Substitutions in a nanobody against a nuclear transport factor 2-like protein

Target, a nuclear transport factor 2-like protein from Protostomia: MAYNPQFSDIGSQFVQAYYQAYEAAANPEDRAVKLAGFYHDTCFFTFEDFAAQGKEAILNKIKSLPITKIAHNVTKCDCQPMADGGVIVMIIGQLKTDDDPPMPYAHTFILKADSNSFFIAHEFFRLCVHNF

Starting nanobody, numbered sequentially along the chain: QVQLQESGGGLVQAGGSLRLSCAKSGRDDGVIKMGWFRQAPGKEREFVAAIIYPFGSTNYADSVKGRFTILRDKGMNTAYLQMNSLEPEDTAVYYCAAAVLLEVNGEQEVFWGQGTQVTVSS

Folding the sequences together gives this model.
């Protein structure tokens, strides 16, 4: 067990690749296709009040989201190394979807190594909405 | 500036259904979330349901889960509360709420409707 000294670069490059794939999708079905390689069957996923484990359930949720155009404006991307070589990534930023107003959001990944790449082991996504 | 107008309240028999509507008007501020609250006589206002506009994510109070459905129109000016299998305990004034992201300072502010009475008789 060892900390990965390149945790910050790994986390930042992962986020860039993930959001690029997310945003490049032409429609919700294409988005699930473009994101499939980031997830494994062991992944835990929380998206707002939806929670699931497993690649199929996660991709079905992503496909169900009624958005076509999306842009992530990252304000901060904080990374920390884990004792097993994984990377914790915490993001805050603003999200623009279709004709909706820009929305603050928080996004967290826990990345684990798999051969020569990293996959999502845990993910949290939440719009930062107050009051109710 | 931002105004919310509820409609659809009334008297209904237990087991019946009712659909509340909430229309937003006024300034062209960005609605990020709409919700429904209710207040029965002698009780505090309680959360019923909410929907977040970008994704359509929903959240419900346990007491209404499976019976009530919050919906939005695609123009994002109106939210609905479909209430099925109504019980006398659902009797209350129902208030619409909208959370708006204010462009002037980036704060989130909540606007409330005047309320609409729902009465469920046995």
């Amino acid at each position: 067990m060892a900390y990965n000294p390149q945790f910050s670069d790994i986390g930042s490059q992962f986020v860039q690749a993930y959001y690029q794939a997310y945003e490049a999708a032409a429609n919700p079905e294409d988005r699930a296709v473009k994101l499939a390689g980031f997830y494994h069957d062991t992944c835990f996923f929380t998206f707002e009040d939806f929670a699931a484990q497993g690649k199929e359930a996660i991709l079905n949720k992503i496909k169900s989201l009624p958005i076509t155009k999306i842009a992530h404006n990252v304000t901060k991307c904080d990374c920390q190394p884990m004792a097993d070589g994984g990377v914790i990534v915490m993001i805050i930023g603003q999200l623009k979807t279709d004709d909706d107003p820009p929305m603050p959001y928080a996004h967290t990944f826990i990345l684990k190594a798999d051969s020569n790449s990293f996959f999502i082991a845990h993910e949290f996504f939440r719009l930062c909405v107050h009051n109710f | 500036q931002v105004q919310l107008q509820e409609s659809g309240g009334g008297l209904v028999q237990a087991g019946g259904s009712l659909r509340l509507s909430c229309a937003k008007s006024g300034r062209d501020d960005g609605v990020i979330k709409m919700g429904w609250f209710r207040q029965a006589p002698g009780k505090e206002r309680e959360f019923v349901a909410a929907i977040i506009y970008p994704f359509g994510s929903t959240n419900y109070a346990d007491s209404v889960k499976g019976r009530f459905t919050i919906l939005r129109d695609k123009g994002m000016n109106t939210a609905y509360l479909q209430m099925n299998s109504l019980e006398p305990e659902d009797t209350a004034v129902y208030y619409c709420a909208a959370a708006v992201l204010l462009e002037v300072n980036g704060e989130q502010e909540v606007f409330w409707g005047q309320g609409t009475q729902v009465t469920v008789s046995s």

All structures and effects on binding described here are computational predictions, not measurements.

1. What does P54V do in the binder's CDR2? Result: The mutant ranks about the same as the parent (the best design so far, here the starting nanobody), which is kept. Pro54 rests against target Met103 and Leu127, whereas valine keeps Met103 and trades Leu127 for Thr97 and Asp100. Nearby, binder Ile52 gains target Glu48, while binder Ser57 loses it and binder Phe55 loses Thr97. These exchanges seem to cancel out.

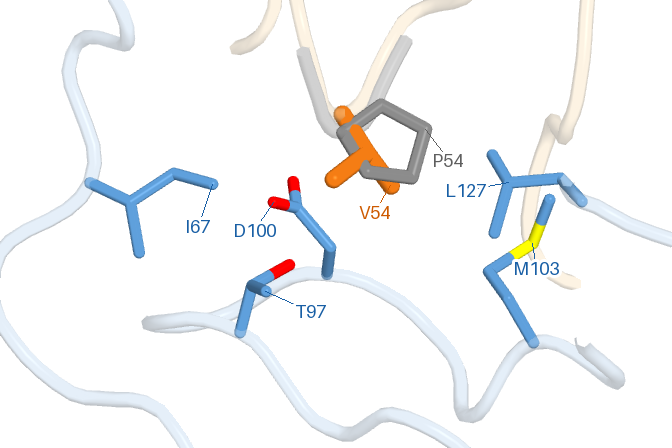
P54V beside target Thr97, Asp100, Met103 and Leu127, with the old side chain in gray, the new one in orange and target residues in blue. Here and below, any dashes link polar atoms that lie close in one sampled model; the text counts only contacts that most of the models share.

2. How does A97N, at the base of CDR3, fare? Result: The modelled interface deteriorates. Binder Ala97 lies against the ring of Phe132, the last residue of the target chain shown. The mutant cannot be placed reliably on the target, so its contacts are unknown, but a larger, polar amide probably suits this aromatic neighbour less well than a methyl group does.

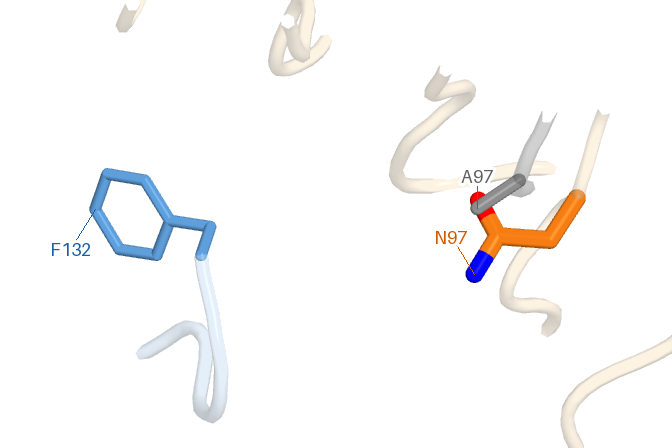
A97N shown with target Phe132.

3. What follows from F55L in CDR2? Result: The substitution is predicted to be neutral and is not kept. Binder Phe55 sits in a largely hydrophobic pocket formed by target Phe47, Leu65, Ile67, Leu95, Thr97, Phe125 and Leu127. Leucine retains Phe47, Leu95, Phe125 and Leu127, and binder Lys74 gains a hydrogen bond to the backbone of target Pro66. An aromatic ring appears dispensable if another sizeable nonpolar group takes its place.

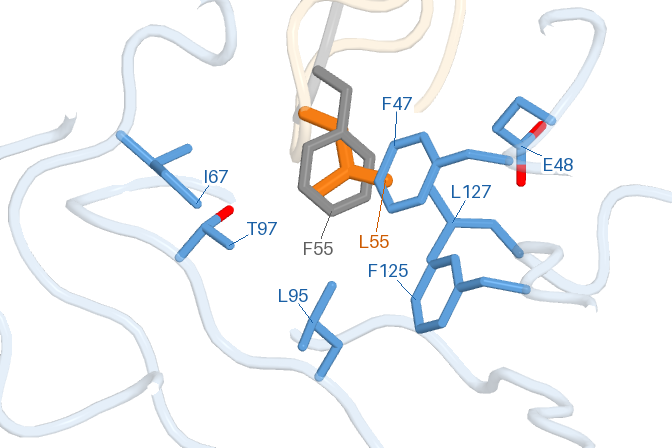
F55L among target Phe47, Ile67, Leu95, Phe125 and Leu127.

4. What happens with I32L + F55W, in CDR1 and CDR2? Result: The modelled interface is essentially unchanged, so the parent stays. Binder residue 32 keeps target Met103 and swaps Pro101 for Val129. Trp55 holds most of the pocket, giving up target Leu65 and Thr97 and reaching Glu48. The pocket seems to have room for a larger ring, although the separate effects of the substitutions are unknown.

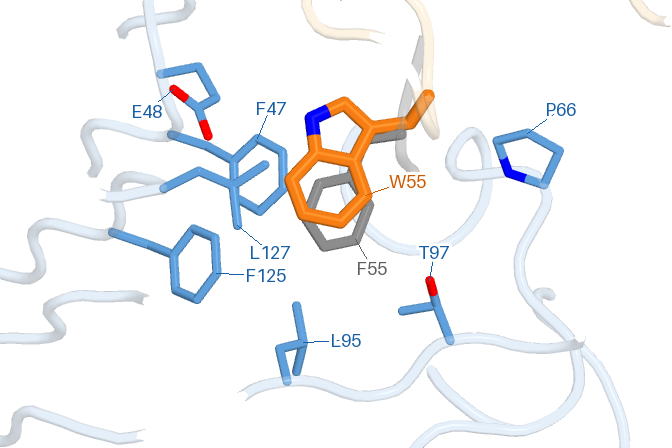
F55W with target Phe47, Glu48, Leu95, Phe125 and Leu127.

5. Where does Q108R, in CDR3, rank? Result: It ranks worse than the parent. Binder Gln108 lies against target His130 and hydrogen-bonds to the backbone of Cys128 and His130. Arginine is longer and charged, and may fit poorly along this stretch of chain, but the predicted complex is too uncertain to show it.

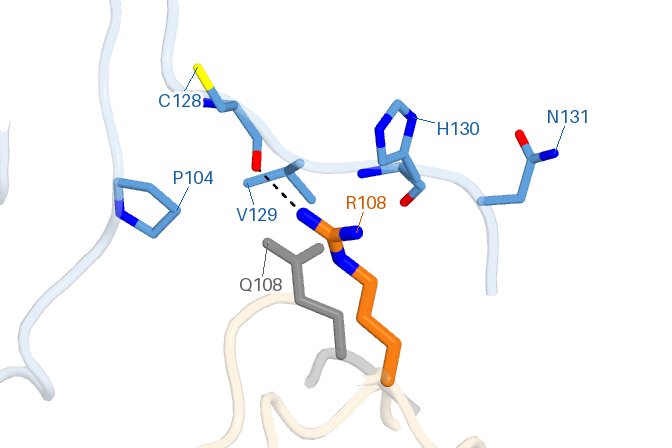
Q108R near target Cys128, Val129 and His130.

6. What is the effect of F55K? Result: It is predicted to be strongly deleterious, and no dependable binding arrangement emerges. Lysine would bring a charge into the pocket where binder Phe55 meets target Phe47, Leu95 and Phe125. Stripping water from that charge without a compensating partner is costly, which could explain why lysine fares so differently from leucine.

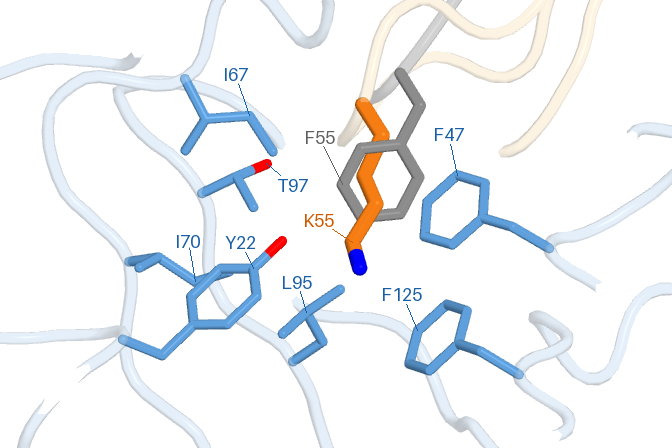
F55K with target Phe47, Ile67, Leu95 and Phe125.

7. How does Q108L compare with the parent? Result: The mutant ranks worse, and its position on the target is uncertain. A leucine side chain cannot make glutamine's hydrogen bonds to the backbone of target Cys128 and His130. In this parent, it may offer nothing to make up for them.

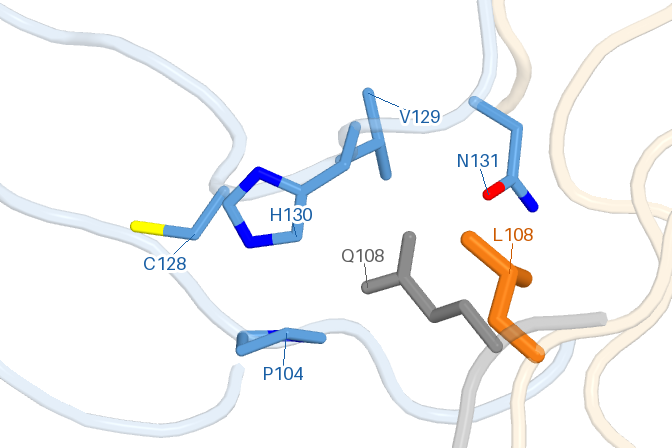
Q108L near target Pro104, Cys128 and His130.

8. What does F55S do? Result: The modelled interface deteriorates, leaving no trustworthy picture of the complex. Serine is small and polar, so it would leave target Phe47, Leu95, Phe125 and Leu127 largely uncovered. Taken together, the mutants at binder position 55 suggest that nonpolar bulk matters more than exact shape.

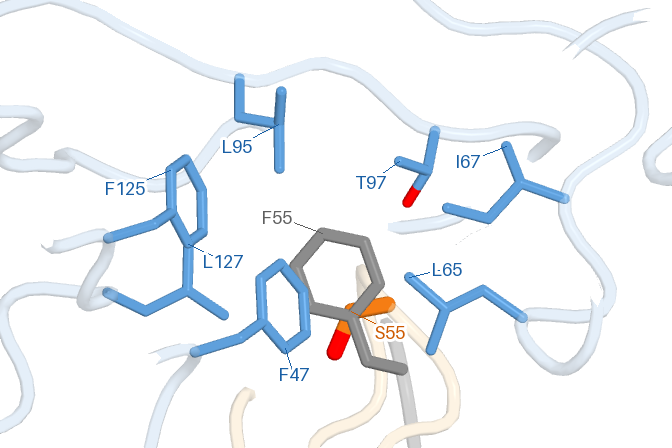
F55S among target Phe47, Leu95, Phe125 and Leu127.

9. How does the interface respond to G35D in CDR1? Result: The substitution is predicted to be deleterious. Binder Gly35 only grazes target Phe132, and the mutant has no reliable placement. Glycine may matter for the space it leaves, since aspartate would add both bulk and charge beside the ring.

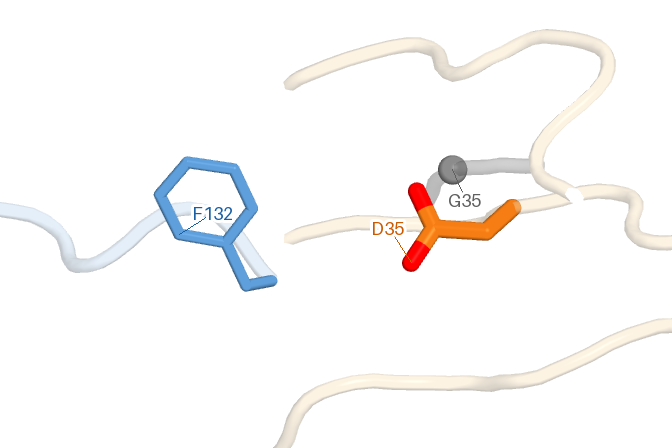
G35D shown with target Phe132.

10. What comes of V110R in CDR3? Result: The mutant ranks level with the parent and is set aside. Binder Val110 touches target Asn131 and Phe132, while arginine keeps only Phe132. Binder Lys33 moves its hydrogen bond from the backbone of target Phe132 to that of His130, and binder Leu101 reaches target Pro104. Binder Gln108 loses its bond to Cys128, and Phe55 its contact with Thr97. The position may be exposed enough for arginine's charge to stay in water.

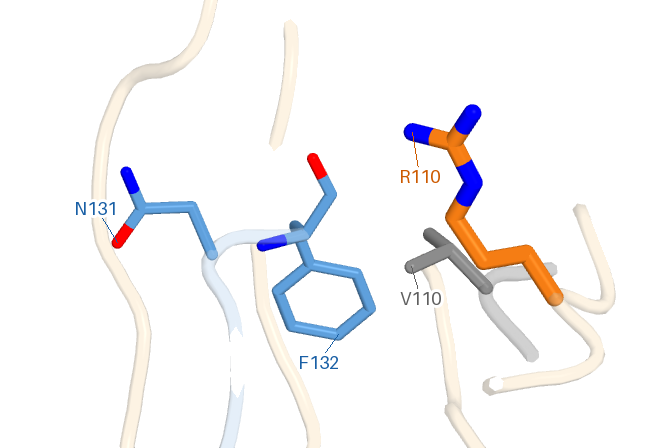
V110R beside target Asn131 and Phe132.

11. What is the outcome of G30R in CDR1? Result: It is predicted to be neutral, and the parent is unchanged. Like glycine, arginine merely brushes target Pro101. Binder Ser57 and the backbone of Thr58 gain hydrogen bonds to target Glu48 and Asp49, respectively, while binder Lys33, Phe55 and Gln108 shift as in the previous mutant. Such rearrangements need not add up to a gain.

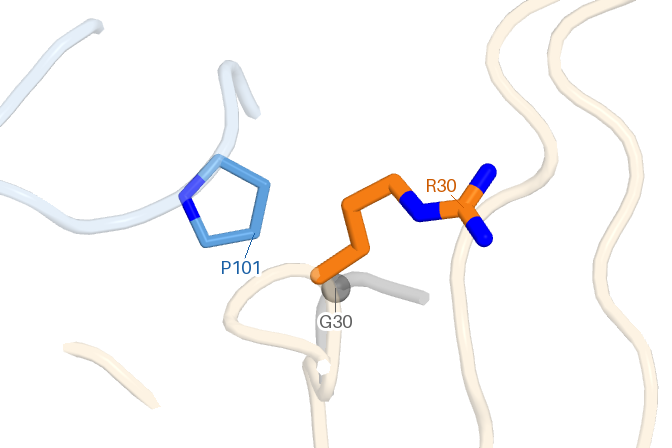
G30R near target Pro101.

12. How does P54A fare? Result: The modelled interface improves, and this mutant becomes the parent. Alanine keeps proline's contact with target Met103 and exchanges Leu127 for Asp100. Binder Ile52 gains target Glu48, and binder Phe55 loses Thr97. Valine produces similar shifts without a benefit, so the contacts do not explain the difference. Perhaps the smaller side chain lets CDR2 settle more comfortably.

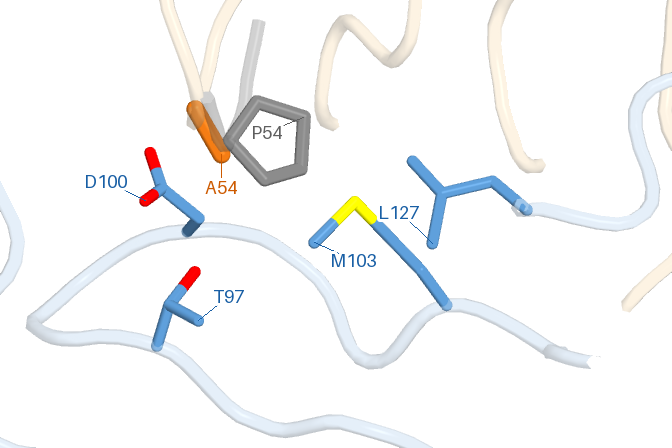
P54A beside target Asp100, Met103 and Leu127.

13. What does L101W do in CDR3? Result: The mutant ranks better and takes over as parent, now carrying P54A + L101W. Binder Leu101 only skims target Pro101 and Pro102, whereas tryptophan lies against both and extends to Pro104. Aromatic faces stack well on proline rings. That packing plausibly outweighs the loss of binder Gln108's hydrogen bond to target His130 and binder Val110's contact with Asn131.

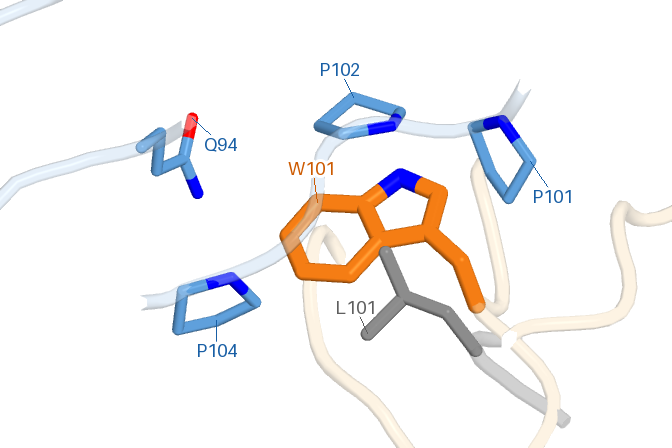
L101W with target Pro101, Pro102 and Pro104.

14. What follows from N59F in CDR2? Result: The substitution is predicted to be deleterious. In the parent, binder Asn59 hydrogen-bonds to target Asp49. Phenylalanine still touches Asp49 but has no donor for it, a likely reason for the decline. Binder Ser57 replaces Ile52 against target Glu48, binder Trp101 loses Pro104, and binder Gln108 loses its bond to Cys128, so the cause may not be purely local.

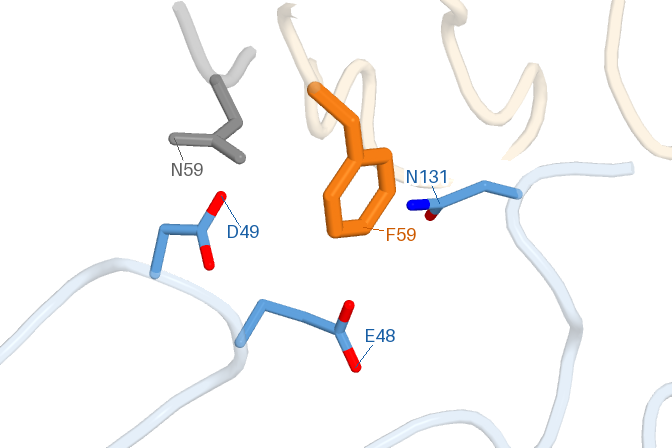
N59F near target Glu48 and Asp49.

15. Where does G30H rank? Result: It ranks far worse than the parent. Histidine makes fuller contact with target Pro101 than glycine does, and no contact is lost elsewhere, so the contacts leave the drop unexplained. Arginine is tolerated here in the earlier parent, which argues against a simple need for glycine.

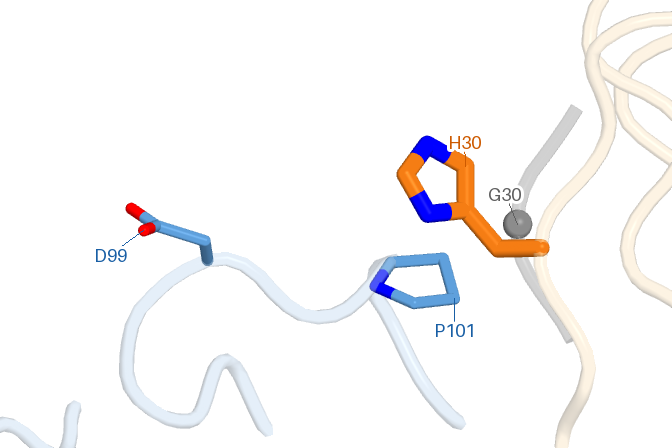
G30H beside target Asp99 and Pro101.

16. What happens with A99L + Q108I, both in CDR3? Result: The modelled interface improves greatly, and the mutant becomes the parent. Binder Leu99 keeps alanine's contact with target Phe132 and adds Val129. Binder Ile108 gives up glutamine's hydrogen bond to the Cys128 backbone and rests on target Pro104, which binder Trp101 releases. Binder Val110 moves from Phe132 to Asn131, and binder Phe55 loses Leu65. Better nonpolar packing is a plausible cause, but neither substitution is tested alone. Given the result for Q108L in the starting design, hydrophobicity at position 108 cannot be assumed to help by itself.

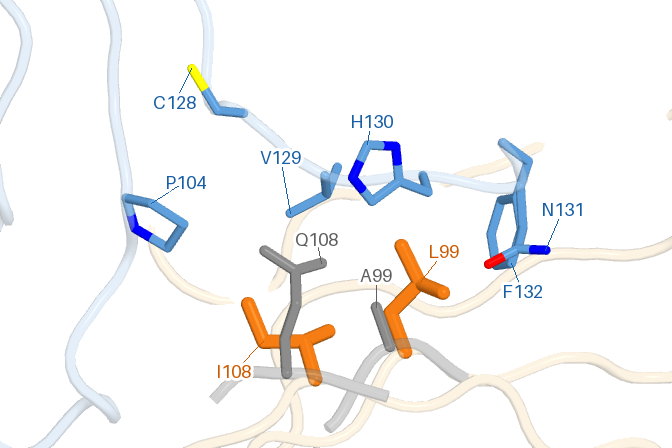
A99L + Q108I with target Pro104, Cys128, Val129 and Phe132.

The best design overall carries P54A + A99L + L101W + Q108I. It ranks far better than the starting nanobody, and its interface is predicted with confidence.

Final sequence: QVQLQESGGGLVQAGGSLRLSCAKSGRDDGVIKMGWFRQAPGKEREFVAAIIYAFGSTNYADSVKGRFTILRDKGMNTAYLQMNSLEPEDTAVYYCAALVWLEVNGEIEVFWGQGTQVTVSS

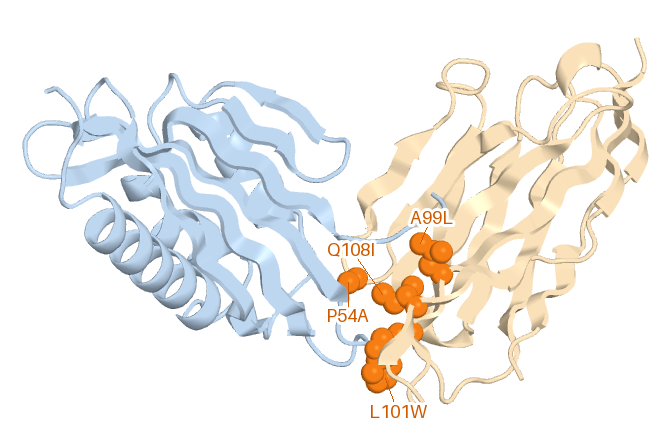
The whole final complex, with the target in pale blue, the binder in pale orange and side chains that differ from the start as orange spheres.

What does this target want from a binder? The predictions favor a sizeable nonpolar side chain at binder position 55, filling the pocket of target Phe47, Leu95, Phe125 and Leu127. Phenylalanine or leucine serves, as does tryptophan alongside I32L. Next to it, alanine is preferred at position 54. They also favor a mostly nonpolar cradle for target Phe132, built from binder Phe37, Ala50, Ala97 and Leu99, with Gly35 leaving room and Lys33 bonding to the target backbone.

Along the target's proline-rich stretch, the predictions favor binder Trp101 against Pro101 and Pro102, and Ile108 against Pro104 when paired with Leu99. Target Asp49 appears to want a hydrogen-bond donor such as binder Asn59. Binder Lys74 forms a modelled salt bridge with target Asp100, though its contribution is untested.

The predictions argue against lysine or serine at binder position 55, aspartate at 35, asparagine at 97, phenylalanine at 59, histidine at 30, and arginine or leucine alone at 108.